# Nanobody swaps against the FAD-binding domain of dihydroorotate dehydrogenase B

An arginine on one of the target's strands stands out at this site, offering a binder both a charged side chain and a backbone open to hydrogen bonding. The target is the FAD-binding FR-type domain from the electron transfer subunit of *Bacillus anthracis* dihydroorotate dehydrogenase B (NAD(+)), and the binder is a 125-residue nanobody. All structures and changes in binding here come from computation, not experiment.

Target sequence: MQKQNMIVVNQKEIAKNIYELVLQGTLVQQMNEPGQFVHIKVAEGIAPLLRRPISICNVDQEKNEFTMLYRAEGQGTKTLATRKQGEMVDVLGPLGHGFPV

Starting nanobody: EVQLVESGGGLVQAGGSLRLFCAASGFTLSEQLSAWLRQAPGKRREWVAYIDKEGSTEYADSVRDRFTISRDNAKNTVSLQMNSLKPEDTAIYFCAALEDDPVLPPTSGAIIPHWGQGTQVTVSS

Predicted starting complex, target first:
């Protein structure tokens, strides 16, 4: 488990209030179990409540990229949805174990 | 077990029409957002059309007014009617259902997608 500022490769609203966010960084090399998640910093500041758990949906270790899908319902995730290509996102993880297959 | 199975792909001439079907098992499509995506050779997978739990639909600009997504709740299927097909529409088409993550707190907003295996659509010029 590690904290890393990861680069936004792409972010796109793929349905009403649902966003697909692709992040790049070497942390992806630790993402090797289905159903792992990350804690994403969704607002500026240092308070612990500024992070949200979001599932890892796809991993491309060759490109050091992972994908997450989330619904932007709250203020924090609505702020996350404003991130653009090239910006940085503070990521803590990977955490947890996968779903039973 | 959640499964999505696409069908209806094939070869069609430009200007023609084709209807894709997606049958779901292991969950109820009316309770989820359903979508069609496509992946053309050498490109990233792109979202094509969506239908939400309330029945509202959205389309990518490239297919708006040519494609129609619909859901049959009685058969637990979603379909994509594709009209006025162009060679640029050639791709593998995938059905998806978007599930709110059942493990993480609901307030996280986390989503888990379920994908089918895809069906090939080839539009000849």
């Amino acid at each position: 488990m590690q904290k890393q500022n990861m680069i936004v490769v792409n972010q796109k609203e793929i349905a009403k209030n649902i966003y697909e966010l692709v992040l790049q960084g070497t942390l992806v090399q630790q993402m090797n179990e289905p159903g792992q998640f990350v804690h994403i910093k969704v607002a500026e500041g240092i308070a612990p409540l500024l992070r949200r758990p979001i599932s890892i949906c796809n991993v491309d270790q060759e490109k050091n990229e992972f994908t997450m899908l989330y619904r932007a319902e709250g203020q924090g995730t609505k702020t996350l949805a404003t991130r653009k290509q090239g910006e940085m996102v503070d990521v803590l993880g990977p955490l947890g174990h996968g779903f039973p297959v | 077990e959640v499964q999505l199975v696409e069908s209806g792909g094939g070869l069609v001439q430009a200007g023609g029409s084709l209807r894709l079907f997606c049958a779901a098992s292991g969950f109820t499509l009316s309770e989820q957002l359903s979508a069609w995506l496509r992946q053309a050779p050498g490109k990233r997978r792109e979202w094509v059309a969506y239908i939400d739990k309330e029945g509202s639909t959205e389309y990518a600009d490239s297919v708006r007014d040519r494609f129609t997504i619909s859901r049959d709740n009685a058969k637990n299927t979603v379909s994509l009617q594709m009209n006025s097909l162009k060679p640029e529409d050639t791709a593998i088409y995938f059905c998806a259902a978007l599930e709110d993550d059942p493990v993480l707190p609901p307030t996280s907003g986390a989503i888990i997608p379920h994908w089918g295996q895809g069906t090939q659509v080839t539009v000849s010029s």

Residues are numbered sequentially along each chain, not by an antibody scheme. In the starting model, the nanobody's CDR3 lies along target residues P53 to S55 and L69 to R71, the arginine in question. Each mutant is made from the running best and compared with it, beginning with this design.

## G109->W

Tryptophan at this CDR3 position is predicted to be severely damaging. The glycine makes a backbone-to-backbone hydrogen bond with target R71, whereas the mutant cannot be placed reliably on the target. Such a close approach of main chains probably leaves no room for an indole ring, or needs a backbone shape that glycine adopts most easily.

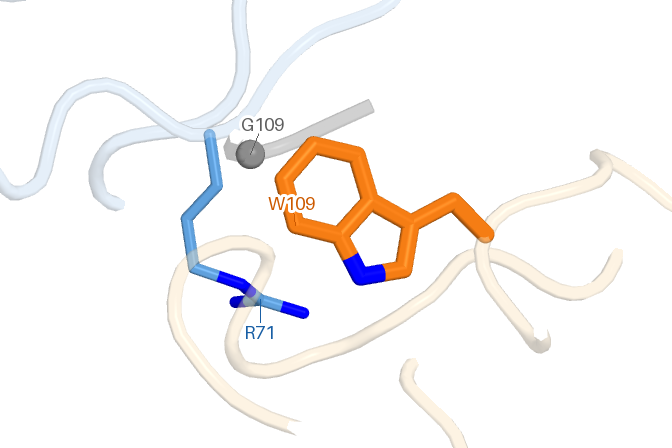
G109->W is overlaid on the earlier pose near target R71, with the old residue in gray, the new one in orange and the target in blue. Only one of the repeated predictions is pictured each time, with dashes for its possible hydrogen bonds; a bond that most other predictions lack is treated as absent in the text.

## A110->F

Predicted affinity is far lower with phenylalanine at the next CDR3 position. The alanine rests against target I54, and the mutant has no dependable bound pose. A space that fits a methyl group may be too tight for an aromatic ring.

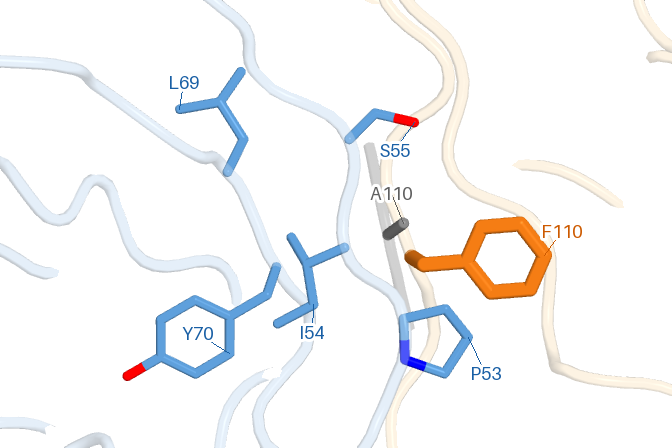
A110->F is shown among target P53, I54, S55, L69 and Y70.

## A110->S

Serine at the same position is predicted to be advantageous. It keeps alanine's contact with target I54 and adds a hydrogen bond to the backbone of target S55. The salt bridge from framework R44 to target E65 is lost, but a small hydroxyl that finds a backbone partner seems to outweigh this. The mutant becomes the running best.

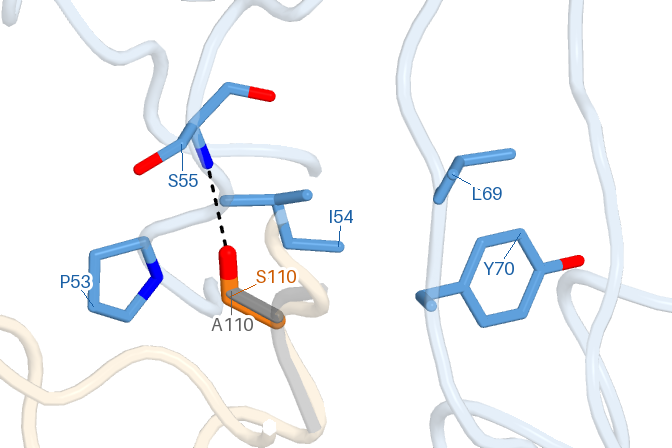
A110->S is shown with target P53, I54, S55, L69 and Y70 around it.

## L33->Y

In CDR1, exchanging leucine for tyrosine sharply lowers predicted affinity. The leucine touches target A15, while the tyrosine mutant gives no trustworthy complex. The longer, stiffer side chain might crowd this part of the interface, though there is no reliable pose to confirm it.

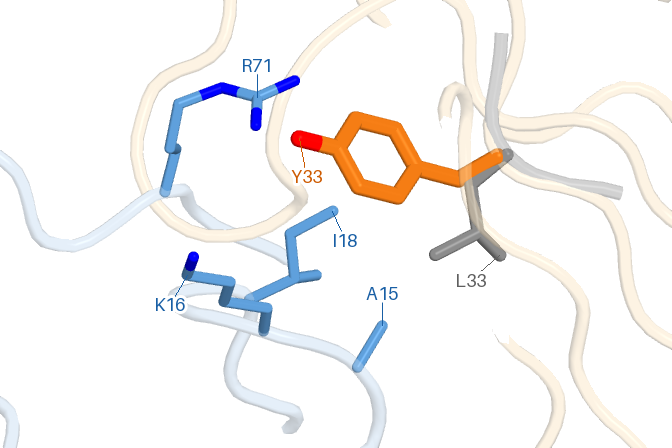
L33->Y is laid onto the earlier pose beside target A15, K16, I18 and R71.

## Y50->R

This CDR2 swap is predicted to be tolerated, with essentially no change. Tyrosine and arginine both lie against target A15, so the aliphatic stretch of arginine apparently stands in for the ring. The swap is not carried forward.

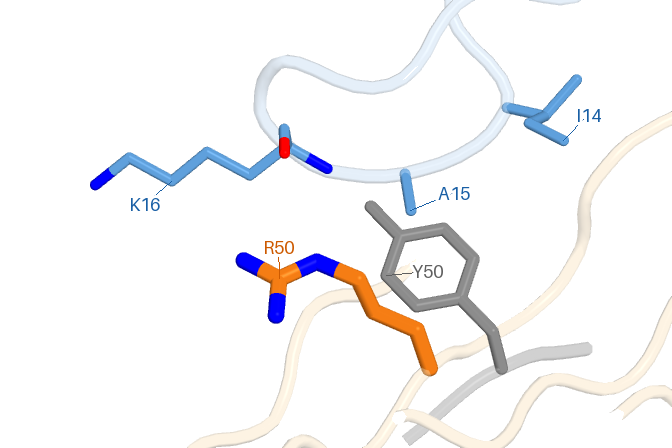
Y50->R appears next to target I14, A15 and K16.

## Q32->R

Predicted affinity is higher with arginine at this CDR1 position. Neither side chain holds a lasting contact with the target. Elsewhere, framework R44 regains its salt bridge to target E65, while also coming near the like charge of target K63. Any effect seems indirect, and the contacts do not establish its cause. R32 joins S110 in the running best.

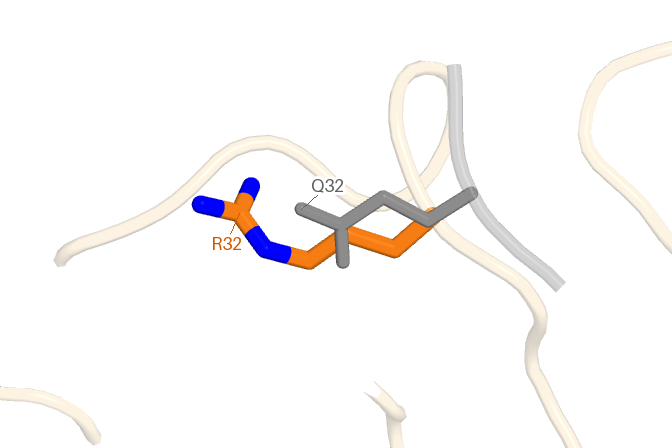
Q32->R is shown with no target residue near enough to draw.

## E58->D

Shortening this CDR2 acid by a methylene is predicted to be advantageous. Neither glutamate nor aspartate engages the target consistently, but framework W47 now reaches target L69. A subtle shift in how the nanobody sits could account for that added hydrophobic contact. The running best now carries R32, D58 and S110.

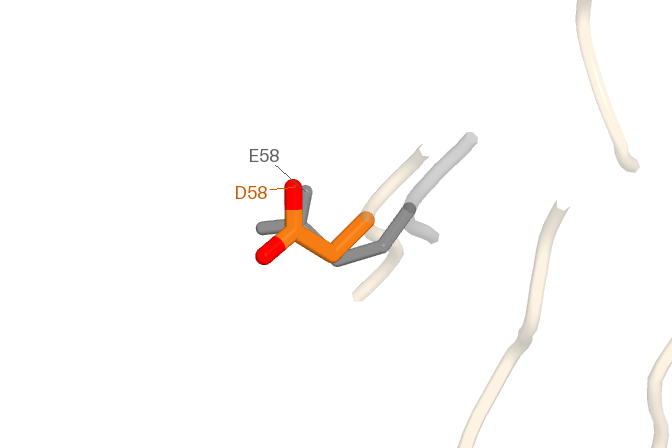
E58->D is shown on the nanobody, with the target too distant to appear.

## I111->E

Glutamate in place of this CDR3 isoleucine is predicted to be highly damaging. The isoleucine pairs its backbone with that of target L69 and nestles against target L69, Y70 and R71. With glutamate, the model finds no convincing way to dock the nanobody. The likely costs are the loss of a well-fitting hydrophobic group and the need to strip water from a charge.

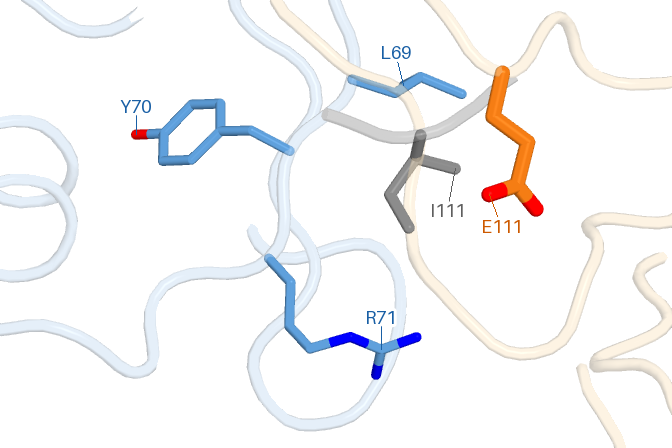
I111->E is superimposed on the earlier pose with target L69, Y70 and R71.

## T107->I

Predicted affinity is about the same when this CDR3 threonine becomes isoleucine. Threonine has no persistent partner on the target, whereas isoleucine leans on target R52, and binder P105 comes to touch target P53. These extra contacts bring no evident benefit, and the running best keeps its threonine.

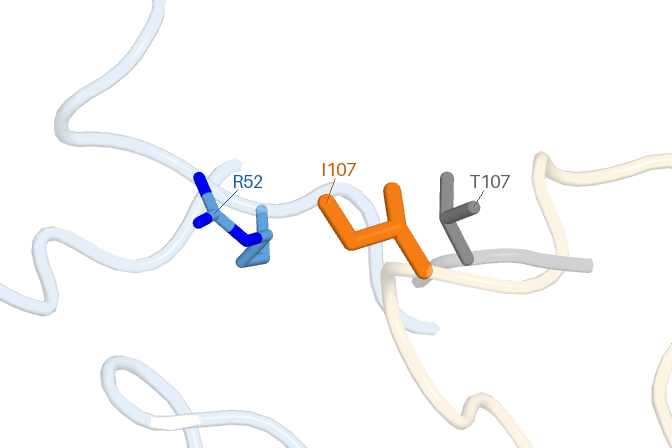
T107->I is drawn beside target R52.

## L104->D

Aspartate at this CDR3 position lowers predicted affinity. Leucine covers a largely nonpolar patch formed by target F37, P53, I54 and S55, while aspartate only grazes P53. A short, charged side chain is presumably better off in water than against this surface.

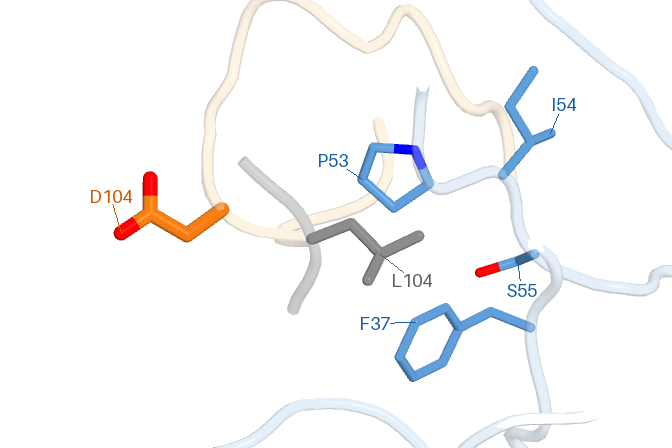
L104->D is shown facing target F37, P53, I54 and S55.

## Y50->R alongside R32 and D58

Made on the present running best, Y50->R is predicted to be damaging. The tyrosine now hydrogen bonds to the backbone of target K16 as well as touching target A15. Arginine keeps only the A15 contact, and framework W47 parts from target L69. The earlier background had neither the K16 bond nor that W47 contact to lose, which may be why the same swap was neutral there.

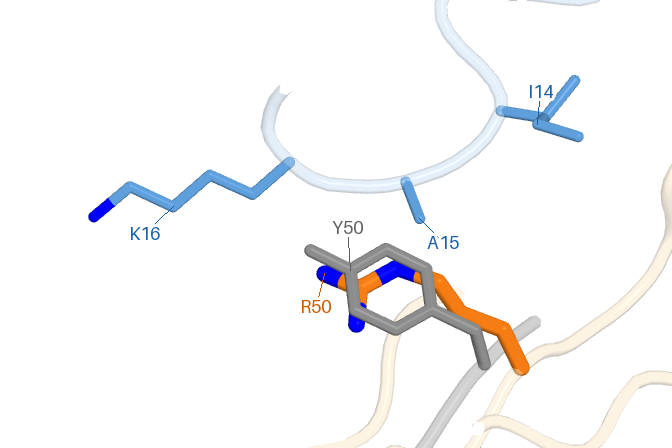
Y50->R is shown in this background near target I14, A15 and K16.

## S110->D

Predicted affinity is lower with aspartate in place of the CDR3 serine. Aspartate preserves the contact with target I54 and the hydrogen bond to the backbone of target S55, and adds packing and further hydrogen bonding with S55. Nearby, binder P105 meets target P53, but binder L104 lets go of target F37 and S55. The larger, charged group may rearrange the loop at the expense of leucine's packing, or be costly to bury.

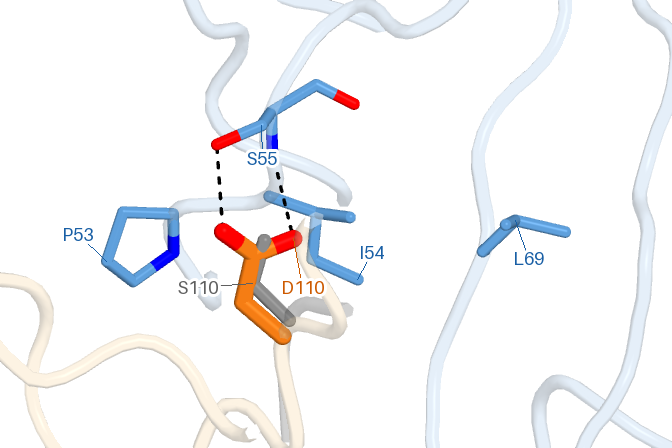
S110->D is drawn with target P53, I54, S55 and L69.

## I111->Y

A large drop in predicted affinity follows the swap to tyrosine. Isoleucine supplies backbone pairing with target L69 and packing along L69 to R71, and the mutant has no reliable placement. Since glutamate fares similarly, the position seems to need isoleucine's compact shape as well as its nonpolar character.

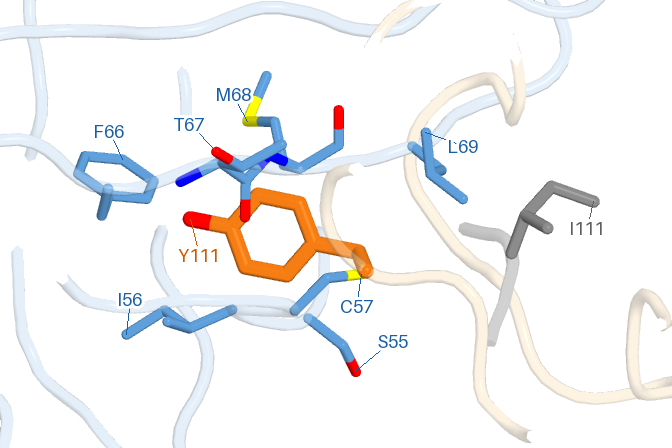
I111->Y is laid onto the earlier pose among target S55 to C57 and F66 to L69.

## L104->G

Removing this CDR3 side chain is predicted to be damaging. Glycine keeps none of leucine's contacts with target F37, P53, I54 and S55, and a new contact between binder P105 and target P53 does not compensate. Together with the aspartate mutant, this suggests that leucine's value lies in covering the patch.

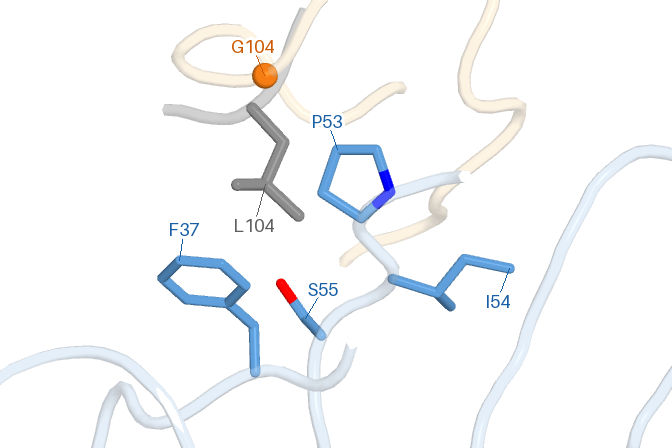
L104->G is shown opposite target F37, P53, I54 and S55.

## S108->I

With isoleucine at this CDR3 position, predicted affinity is much lower. Serine sits against target P53 and hydrogen bonds to its backbone. Isoleucine still touches the proline but has no hydroxyl for the bond, and binder L104 loses its hold on target F37 and S55. The branched side chain probably pushes the loop out of place as well as removing a polar anchor.

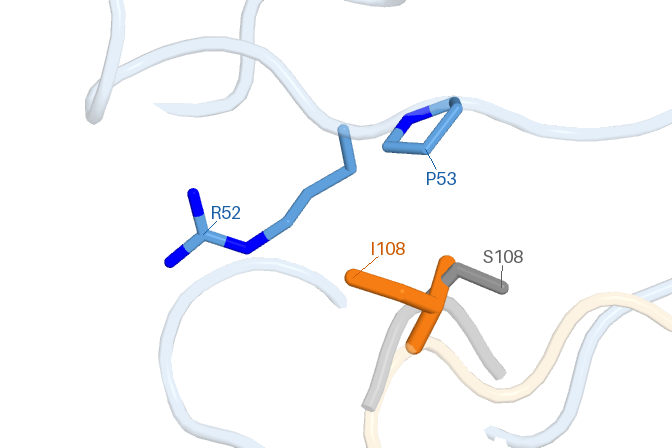
S108->I appears alongside target R52 and P53.

## P113->A

Alanine for this proline near the end of CDR3 is predicted to be very damaging. The proline ring fits against target C57 and L69, and without it the model settles on no credible complex. Proline also restricts the backbone, so the swap may cost both packing and loop shape.

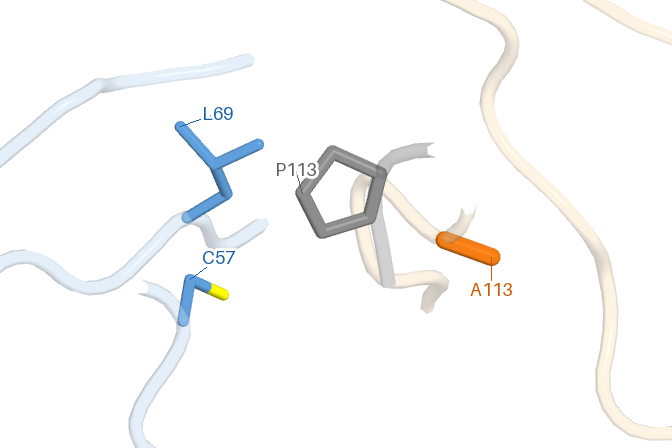
P113->A is overlaid on the earlier pose next to target C57 and L69.

## S108->Y

Tyrosine at position 108 gives lower predicted affinity. It lies against target R52 and P53 but lacks serine's hydrogen bond to the P53 backbone, presumably because its hydroxyl is too far from the binder's main chain. The loss is smaller than with isoleucine, perhaps because binder L104 keeps its contacts here.

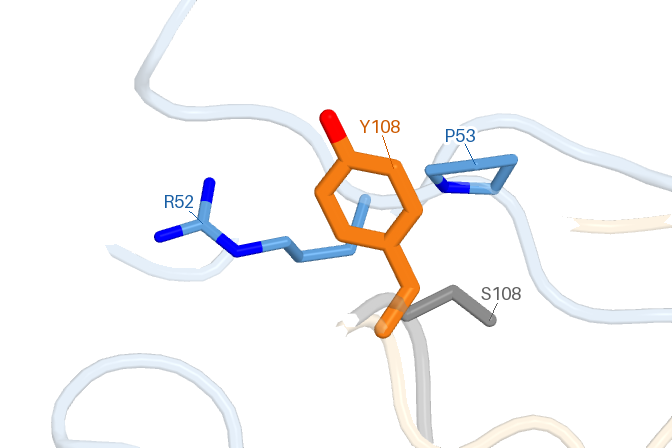
S108->Y is drawn with target R52 and P53.

## Q32->R, E58->D and A110->S together

The best design overall carries these three swaps. Its predicted affinity is far higher than that of the starting nanobody, and its interface is modelled with confidence.

Final nanobody: EVQLVESGGGLVQAGGSLRLFCAASGFTLSERLSAWLRQAPGKRREWVAYIDKEGSTDYADSVRDRFTISRDNAKNTVSLQMNSLKPEDTAIYFCAALEDDPVLPPTSGSIIPHWGQGTQVTVSS

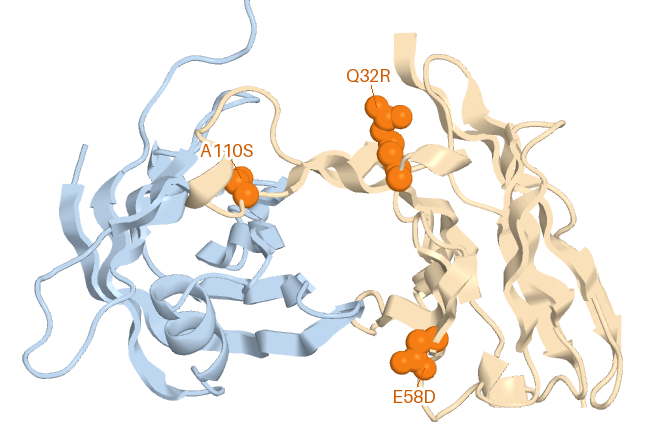
The whole final complex has the target in pale blue and the nanobody in pale orange, with the side chains from Q32->R, E58->D and A110->S as orange spheres.

## What this target wants from a binder

The predictions favor a CDR3 that lies close against the target's strands and bonds to their backbone. Binder G109 pairs with target R71 and binder I111 with target L69, while serines at binder positions 108 and 110 reach the backbone of target P53 and S55. Of the residues compared, glycine suits 109 and a small hydroxyl suits either side of it.

Around these bonds, the models prefer compact nonpolar side chains: leucine at 104 over target F37 and P53 to S55, isoleucine at 111 along target L69 to R71, and proline at 113 against target C57 and L69. Outside CDR3, tyrosine is favored at 50 once it bonds to the backbone of target K16, and leucine is favored over tyrosine at 33. Arginine at 32 and aspartate at 58 are predicted to help without steady contacts of their own.

The final model also has salt bridges from binder D100 to target R71 and from binder R44 to target E65. Binder D101 hydrogen bonds to target S55, binder L98 touches target I18, and binder W47 lies against target I14, E20 and L69. No swap tests how much these contribute.

The predictions argue against bulky side chains at 108 to 110, an aromatic ring at 111, acids at 104, 110 or 111, and trimming L104 or P113. Added contacts alone, as at 107, do not raise predicted affinity. The favored designs keep the backbone hydrogen bonds and the nonpolar packing intact together.